The binder covers a mostly helical surface of fungal non-histone chromosomal protein 6: an acidic helix, the loop that follows it, and a second helical stretch further along the chain. It is an antibody Fv, and everything I say about its structures and binding comes from computational prediction, not measurement.

Target: MPKAATKSKSGKGAKGGRKKDPNAPKRGLSAYMFFANEQRDNVREENPGISFGQVGKILGERWKALTDKQRAPYEAKAAADKKRYEDEKQAYNAQADGDDDSSS

Starting design: VH: EVQLQQSGADLVKPGASVKLSCTASGFSSTDYIVHWVKQRPEQGLEWIGRIISKNGDTKYDPKFQGKATITTDTSSNTAYLQLSSLTSEDTAVYYCASKPVGSPLDVDYWGQGTSVTVSS VL: DIQMTQSPASLSASVGETVTITCRASGNILSNLAWYQQKQGKSPQLLVYSGDILADGVPSRFSGSGSGTQYSLKINSLQPEDFGSYYCQHYLNSPWTFGGGTKLEIK

The predicted pose of the binder on its target:
Amino acid sequence: MPKAATKSKSGKGAKGGRKKDPNAPKRGLSAYMFFANEQRDNVREENPGISFGQVGKILGERWKALTDKQRAPYEAKAAADKKRYEDEKQAYNAQADGDDDSSS
Amino acid sequence: EVQLQQSGADLVKPGASVKLSCTASGFSSTDYIVHWVKQRPEQGLEWIGRIISKNGDTKYDPKFQGKATITTDTSSNTAYLQLSSLTSEDTAVYYCASKPVGSPLDVDYWGQGTSVTVSS
Amino acid sequence: DIQMTQSPASLSASVGETVTITCRASGNILSNLAWYQQKQGKSPQLLVYSGDILADGVPSRFSGSGSGTQYSLKINSLQPEDFGSYYCQHYLNSPWTFGGGTKLEIK
């Protein structure tokens, strides 16, 4: 029974145009996006009938007006989410590459 | 410094109406939101409604629809709460709370409260 | 409308102890949560907003935490001036709703 001597290739170069794997990790949110998600309904409440584009403009202005104390919790959320993403990406890539199978 | 000054205590009869005031000073903006909150003796806090000063837009908790009317007078930076058809259930302290529209986070300032006593 | 469930309703503790008060929201309030202290005969005073941001002038022994639907106020090393009532409140949208309150009594 033949043993195929297949060169083990890590890394798939193809990216663009591919459908995303629904099990792939989601990228981390920025500090601004954590802030914007929290504040969006408040902006709409304060500005009845406001357009989608104006909501974004107001959120951006509020973000720039935050003090360092007020911004810090959002930066912490973003840092934690970035670490979550990197850990999940590492595990996802290790499963796809098969490196964990070869090490044991 | 930002302050909300509320009108003085009222003693009123059942079936009457009362109009409470809340005057803001120290805001750098003429566009602000005023909220009204009720606290019955030894009870928690109940939101009544709010008004946006610039356009007069109001929202009310359903249980205060028909009971409460919130208005503003932007020339004097004053918001009003009118309570109609008063009963003993309306005996409470009424607070206003307010902030400028567009404040980066919700840090409302509170008035000192107005006591309304409804007695026969 | 979002309802706030606050516990405990009352609490007795000694000076120097640490206490925790909790609030659960019936839906995600996205950290749009405030904690207030109210002393008898006075208006509510803001302690914490955005779930965990301490208001200016509030002693650092107070802290807020939580996200989504679960939030807590922690008071380290209780002082005599800390007795009174505490309320959580969501402000994500109208209507605002408040927790039922916690009466903190110092032994």
């Amino acid at each position: 029974m033949p043993k195929a001597a297949t060169k083990s290739k890590s890394g798939k170069g193809a990216k663009g145009g591919r459908k995303k794997d629904p099990n792939a990790p989601k990228r981390g949110l920025s500090a601004y996006m954590f802030f914007a998600n929290e504040q969006r309904d408040n902006v709409r409440e304060e500005n009845p009938g406001i357009s989608f584009g104006q909501v974004g403009k107001i959120l951006g202005e509020r973000w720039k007006a935050l003090t360092d104390k007020q911004r810090a919790p959002y930066e912490a959320k973003a840092a934690a989410d970035k670490k979550r993403y990197e850990d999940e990406k590492q595990a996802y890539n290790a499963q796809a590459d098969g490196d964990d199978d070869s090490s044991s | 410094e930002v302050q909300l000054q509320q009108s003085g205590a009222d003693l009123v009869k059942p079936g009457a109406s009362v109009k409470l005031s809340c005057t803001a000073s120290g805001f750098s903006s003429t566009d602000y939101i005023v909220h009204w909150v009720k606290q019955r003796p030894e009870q928690g806090l109940e939101w009544i409604g709010r008004i946006i000063s610039k356009n007069g837009d109001t929202k009310y908790d359903p249980k205060f629809q028909g009971k409460a009317t919130i208005t503003t007078d932007t020339s004097s930076n004053t918001a009003y709460l009118q309570l109609s058809s008063l009963t003993s259930e309306d005996t409470a302290v009424y607070y206003c709370a307010s902030k400028p529209v567009g404040s980066p986070l919700d840090v409302d300032y509170w008035g000192q409260g107005t006591s309304v006593t409804v007695s026969s | 409308d979002i309802q706030m469930t606050q516990s405990p309703a009352s609490l007795s503790a000694s000076v120097g102890e640490t206490v925790t008060i909790t609030c659960r929201a019936s839906g995600n309030i996205l950290s749009n949560l405030a904690w207030y202290q109210q002393k008898q005969g006075k208006s509510p005073q803001l302690l914490v907003y955005s779930g965990d941001i301490l208001a200016d002038g509030v002693p650092s022994r107070f802290s807020g935490s939580g996200s989504g639907t679960q939030y807590s106020l922690k008071i380290n090393s209780l002082q005599p001036e800390d007795f009174g009532s505490y309320y959580c409140q969501h402000y994500l949208n109208s209507p605002w709703t408040f927790g039922g309150g916690t009466k903190l009594e110092i032994k």

H: and L: mark the binder's heavy and light chains, and residues without a prefix belong to the target. Numbering runs sequentially along each chain, not by an antibody scheme.

At the start, Glu45 forms salt bridges with H:Arg50 and H:Lys59 and a hydrogen bond with L:Ser94. H:Ile33 and H:Ile52 rest against Glu46, while L:Asn32 bonds to the Glu38 backbone. Across the site, H:Leu105 meets Leu66 and Gln70, and L:Asp56 pairs with Lys69.

## Round 1

The H:R50D/H:V101G/H:S103L/L:S94T change is predicted to hurt binding badly. The variant has no reliable pose, so I can only reason from the old contacts. My main suspect is H:Asp50, which puts a negative charge where arginine pairs with Glu45. Threonine may also disturb the bond from L:Ser94 to that same glutamate.

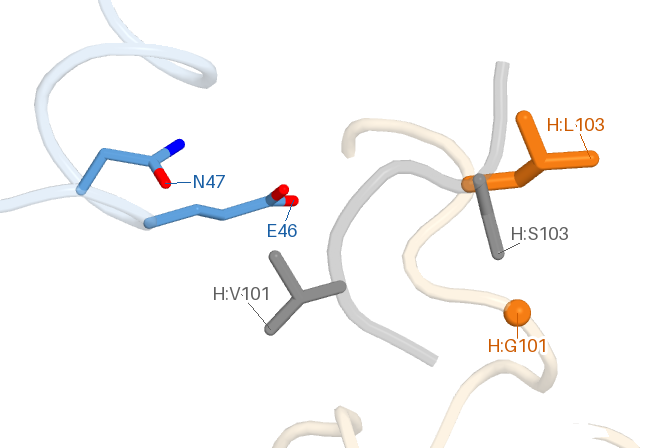
H:S103L/H:V101G laid onto the earlier pose near Glu46 and Asn47, with old side chains gray, new ones orange and target residues blue. In every panel, a dashed line is a polar contact in that particular model; some don't hold up in repeat predictions, and the text doesn't count them.

## Round 2

Carrying H:I52L/H:D57S/H:P104I/L:N32R, the binder is expected to attach far less firmly. It cannot be placed on the target with confidence. A long arginine may not fit where L:Asn32 reaches the Glu38 backbone, but the residues next to Pro48 and Arg62 change too, so the cause stays open.

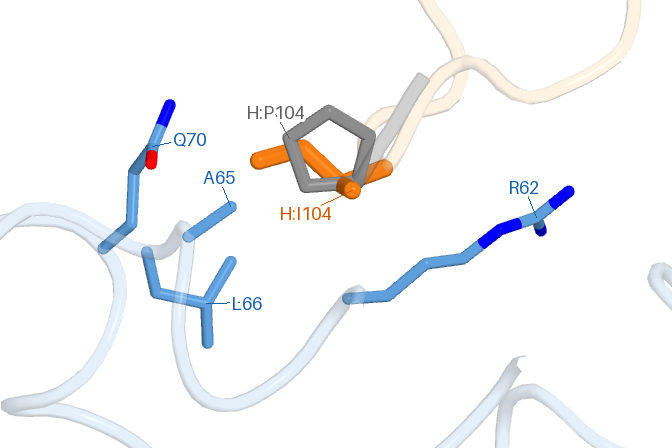
H:P104I with target residues Arg62, Ala65, Leu66 and Gln70.

## Round 3

If I had to sum up the prediction for H:G102P/H:S103A in a word, it'd be neutral. The backbone hydrogen bond from H:Gly102 to Glu46 disappears, and the proline only grazes Arg62. Neither H:Ser103 nor its replacement holds a lasting contact. That backbone bond looks dispensable here, but with nothing gained, the starting design stays.

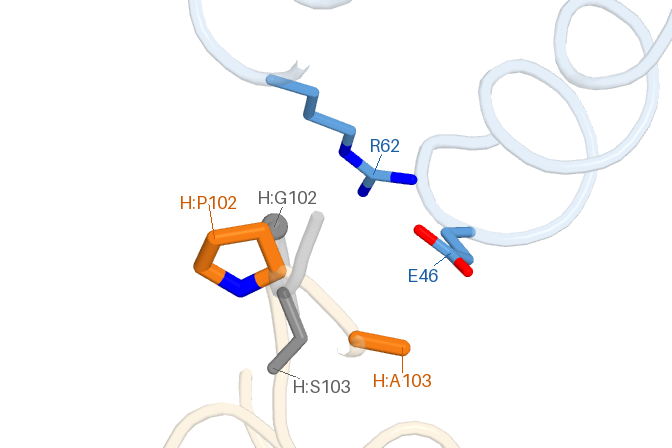
H:G102P/H:S103A with Glu46 and Arg62 of the target.

## Round 4

With H:K59N/H:K99E in place, predicted binding falls steeply. No dependable pose emerges, though charge offers a likely explanation. Asparagine cannot replace the salt bridge from H:Lys59 to Glu45, and H:Lys99, which sits at the edge of Asn42 and Glu46, becomes an acid facing an acidic patch.

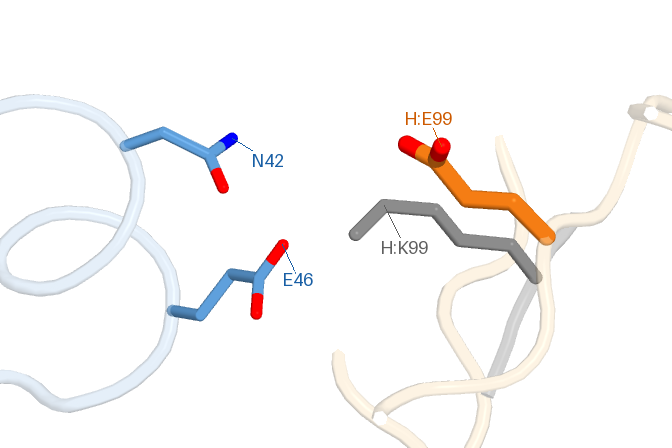
H:K99E laid onto the earlier pose beside Asn42 and Glu46.

## Round 5

The H:R50K/H:I52K/L:S31Y/L:D52L change severely hurts modelled binding and leaves the pose uncertain. Lysine keeps the charge of H:Arg50 but lacks the flat, forked group that suits a carboxylate like Glu45. H:Lys52 also brings charge to a spot where isoleucine nestles against Glu46 and Pro48. Either could matter, as could the bulk of L:Tyr31 near Glu38 and Lys77.

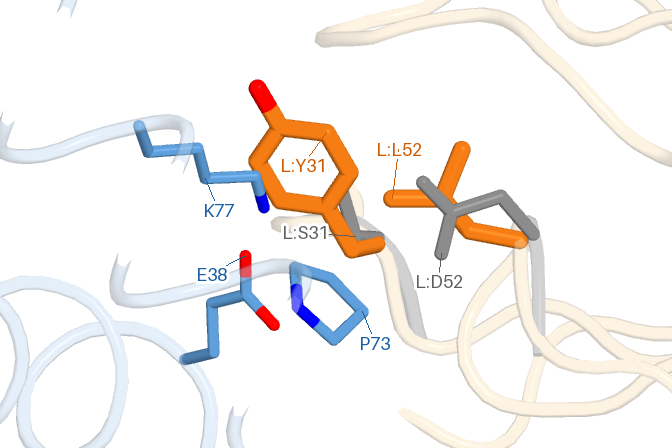
L:S31Y/L:D52L laid onto the earlier pose, with Glu38, Pro73 and Lys77.

## Round 6

Carrying H:V101I/L:N93R, the binder is predicted to attach more firmly. H:Val101 only brushes Glu46, whereas isoleucine, one carbon larger, packs against it. L:Asn93 hardly reaches Asp41 and Glu45, whereas arginine forms a salt bridge with Asp41. H:Ile33 loses its contact with Glu46, apparently an affordable price. Either mutation could supply the gain, and both carry forward into the best design so far.

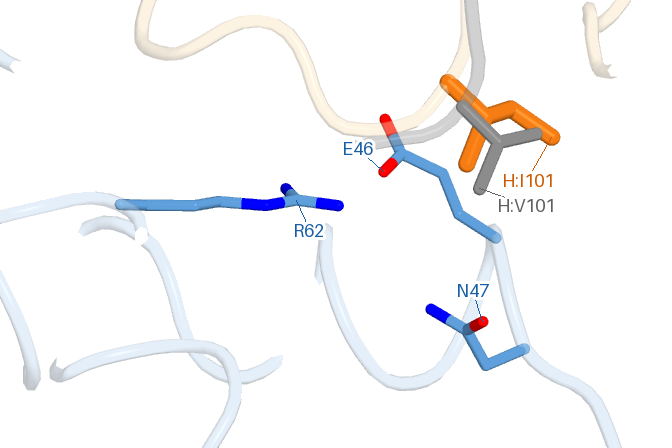
H:V101I with target residues Glu46, Asn47 and Arg62.

## Round 7

My summary of the prediction for H:I52N/L:S50K/L:I53L/L:L92T is much worse. There is no trustworthy pose, and every mutation alters a working contact: H:Ile52 with Glu46 and Pro48, L:Ser50 with Glu38, L:Ile53 with Pro73, and L:Leu92 with Asp41. Lysine near Glu38 sounds attractive, but it may be too long for a site where serine already makes a hydrogen bond.

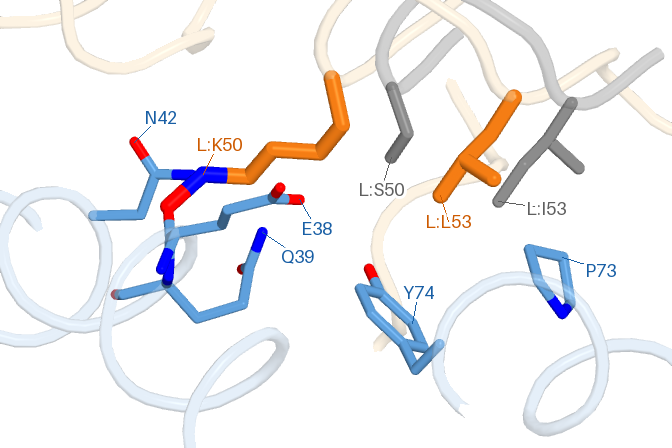
L:S50K/L:I53L with Glu38, Gln39, Asn42, Pro73 and Tyr74.

## Round 8

With H:G102L/L:L30I/L:S31A/L:N32S in place, computed binding falls. L:Ser32 keeps the bond to the Glu38 backbone but loses the one asparagine makes to Asn42. L:Ile30 settles against Asn37, while H:Leu102 and L:Ala31 remain marginal.

Some contacts appear elsewhere, but H:Arg50 loses its salt bridge to Glu45, and H:Ile52 and H:Asp57 come off Pro48. Those losses probably outweigh the gains.

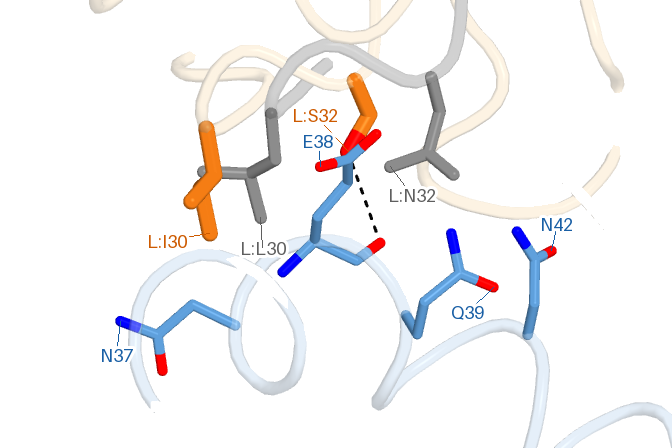
L:N32S/L:L30I with Asn37, Glu38, Gln39 and Asn42.

## Round 9

The H:I101H/H:P104Y/L:L30R/L:D56W change hurts predicted binding. H:His101 still lies against Glu46. H:Tyr104 covers Phe35, Leu66 and Gln70, where proline meets Arg62 and Leu66, and L:Arg30 adds a salt bridge to Asp41 and a bond to the Asn37 backbone.

However, tryptophan gives up the salt bridge from L:Asp56 to Lys69, H:Lys99 loses its bridge to Glu46, and the packing around Pro48 goes. The new contacts seem not to cover that cost.

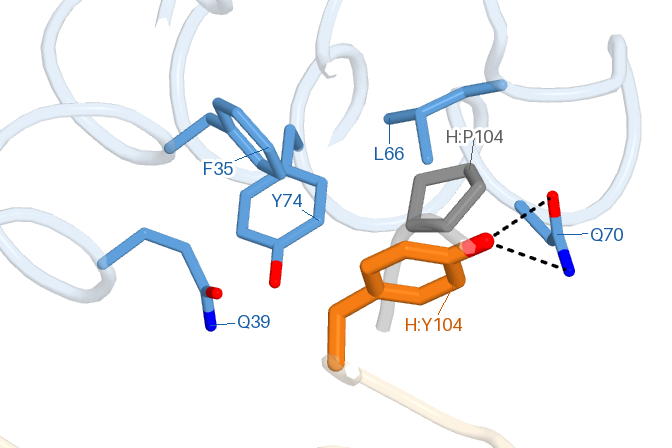
H:P104Y with Phe35, Gln39, Leu66, Gln70 and Tyr74, the old binder laid onto the new pose.

## Round 10

Carrying H:I52E/H:P104G/L:S50I/L:S94A, the binder is expected to hold on far more weakly. Its placement is unresolved, but the chemistry suggests several problems. H:Glu52 puts an acid beside Glu46, and glycine removes the proline ring that leans on Arg62 and Leu66. The light-chain mutations delete serine hydroxyls that bond to Glu38 and Glu45.

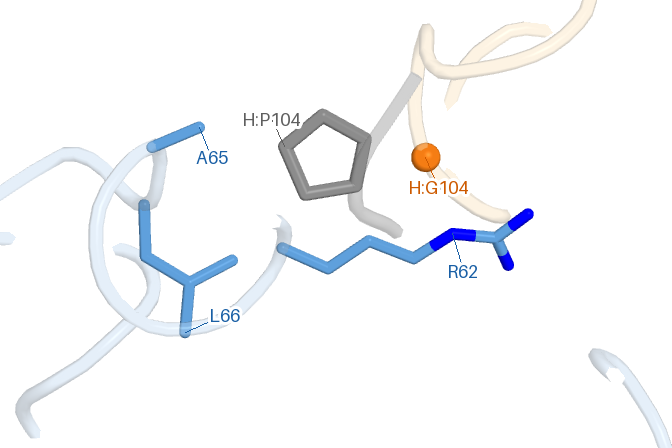
H:P104G laid onto the earlier pose near Arg62, Ala65 and Leu66.

## Round 11

Summed up briefly, H:D57N/H:G102R/L:I53M/L:D56Y is predicted to be far worse. No convincing pose is available to inspect. Tyrosine cannot keep the salt bridge to Lys69, and H:Arg102 may crowd or repel Arg62. The contacts of H:Asp57 with Pro48 and L:Ile53 with Pro73 could suffer as well.

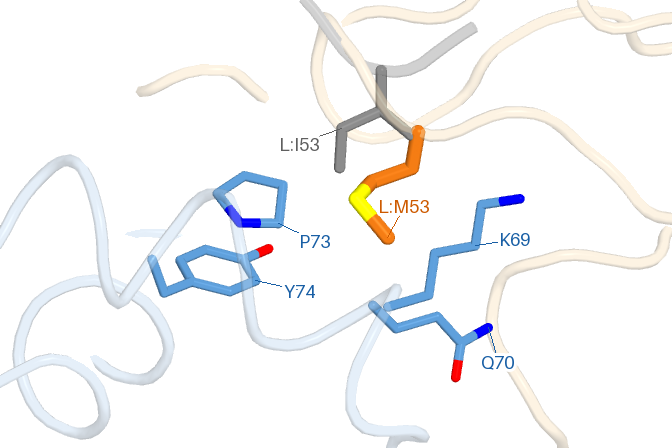
L:I53M with target residues Lys69, Gln70, Pro73 and Tyr74.

## Round 12

With H:I33V/H:I52L/H:K54Y/L:L30I in place, predicted binding rises. H:Lys54 has no stable partner, but tyrosine there hydrogen-bonds to the Glu46 backbone. L:Ile30 turns glancing contacts with Asn37 and Glu38 into real packing. H:Leu52 preserves the fit against Glu46 and Pro48, and H:Val33 just skims Glu46.

The tyrosine and isoleucine are plausible contributors, though neither is isolated, and L:Ile30 also appears in the setback of round 8. All four mutations join the best design so far.

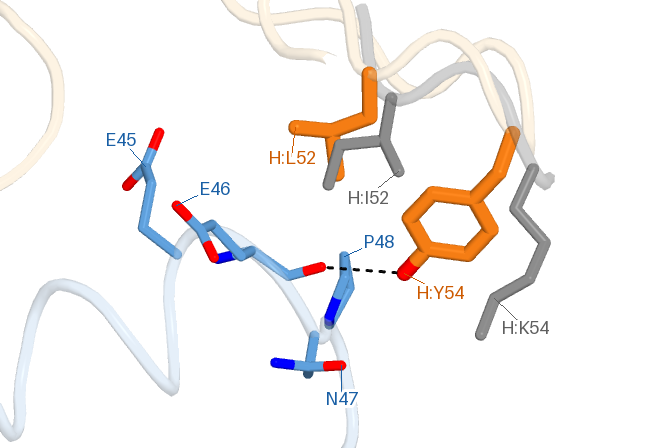
H:I52L/H:K54Y with Glu45, Glu46, Asn47 and Pro48.

## Round 13

The H:L105T/L:A55E change greatly hurts computed binding. H:Leu105 lies against Gln70, but the shorter, more polar threonine loses hold of the target, and the pose shifts. Neither L:Ala55 nor the glutamate makes a persistent contact. Lost packing on this side of the site is my best guess, although the added charge may play a part.

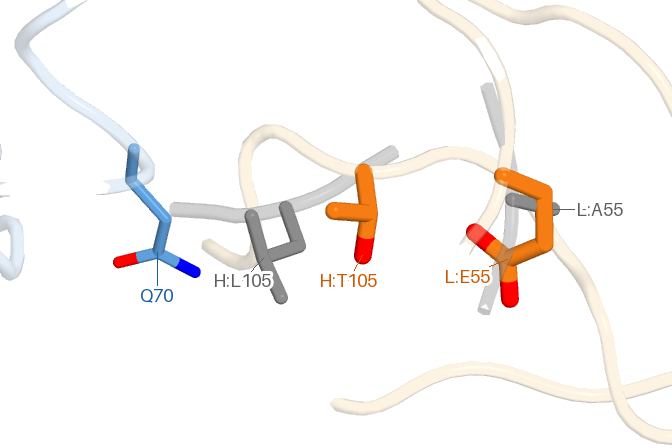
H:L105T/L:A55E with Gln70 of the target.

## Round 14

Carrying H:R50Y/H:S103N/H:L105I/L:S94T, the binder is predicted to attach much less firmly. It finds no well-defined pose. As in round 1, the partners of Glu45 change: tyrosine has no positive charge to replace that of H:Arg50, and threonine adds a methyl beside the L:Ser94 hydroxyl. H:Ile105 may also fit Gln70 differently.

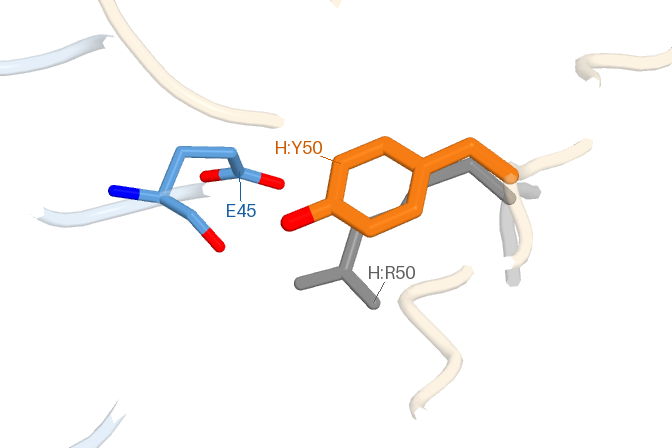
H:R50Y laid onto the earlier pose beside Glu45.

## Round 15

If I had to sum up the prediction for H:P104I/H:L105T/L:D52S/L:A55E in a word, it'd be better. H:Pro104 packs only against Leu66, while isoleucine spans Phe35, Gln39, Leu66 and Gln70. H:Thr105, L:Ser52 and L:Glu55 lightly touch Gln70, Pro73 and Lys69, respectively. L:Tyr49 and L:Ile53 gain contacts with Gln70, and the L:Leu54 backbone bonds to Lys69. Meanwhile, L:Ile30 leaves Asn37 and L:Ser94 loses its backbone bond to Glu45.

This is the round 13 variant plus H:P104I/L:D52S, so that pair accounts for the turnaround. I suspect isoleucine replaces the packing lost with H:Leu105, though removing the charge of L:Asp52 may help too. All four mutations are kept.

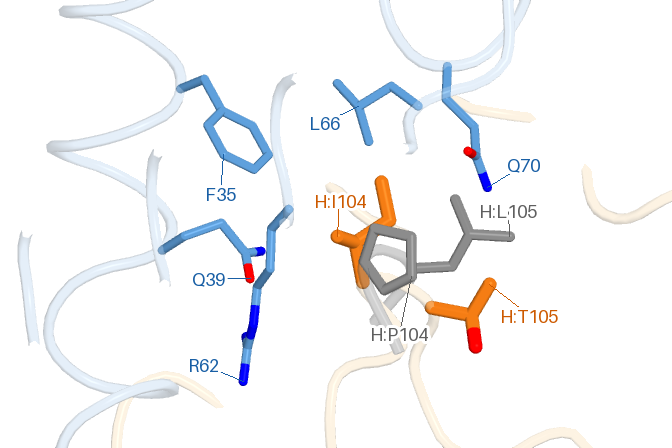
H:P104I/H:L105T with Phe35, Gln39, Arg62, Leu66 and Gln70.

## What the predictions favor

The best design overall combines rounds 6, 12 and 15. Its modelled interface is confident, and it is predicted to bind far better than the start.

Final design: VH: EVQLQQSGADLVKPGASVKLSCTASGFSSTDYVVHWVKQRPEQGLEWIGRILSYNGDTKYDPKFQGKATITTDTSSNTAYLQLSSLTSEDTAVYYCASKPIGSITDVDYWGQGTSVTVSS VL: DIQMTQSPASLSASVGETVTITCRASGNIISNLAWYQQKQGKSPQLLVYSGSILEDGVPSRFSGSGSGTQYSLKINSLQPEDFGSYYCQHYLRSPWTFGGGTKLEIK

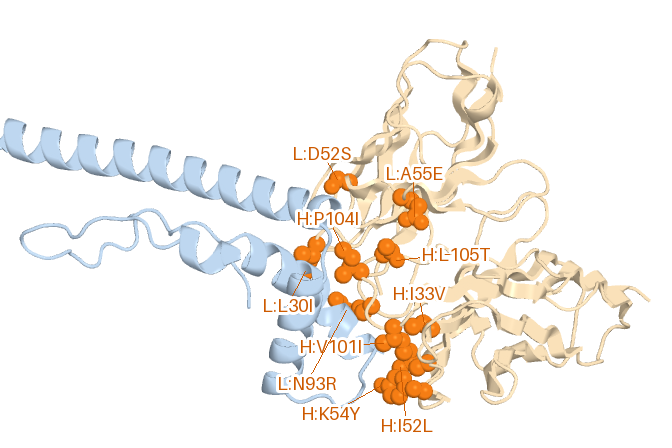
The final complex, with the target pale blue, the binder pale orange and side chains that differ from the start as orange spheres.

Along the acidic helix, the predictions favor well-placed positive charges: H:Arg50 at Glu45, H:Lys99 at Glu46 and L:Arg93 at Asp41. Small polar residues support them, with L:Asn32 and L:Ser50 bonding to Glu38 and L:Ser94 to Glu45. On the other side, Lys69 is best matched by an acid, L:Asp56.

For packing, they favor medium-sized aliphatic side chains: H:Leu52 and H:Ile101 at Glu46, L:Ile30 at Glu38, L:Ile53 at Pro73, and H:Ile104 between Phe35 and Leu66. H:Tyr54 adds a hydrogen bond to the target backbone. Context matters, since H:Leu52 and H:Ile104 also appear in the poor variant of round 2.

Every round combines mutations, so the warnings are inferences. The predictions argue against replacing H:Arg50, putting polar or charged residues at H:52, adding acids near Glu45 and Glu46, trading L:Asp56 for an aromatic, or giving up the packing at Gln70 without supplying a substitute.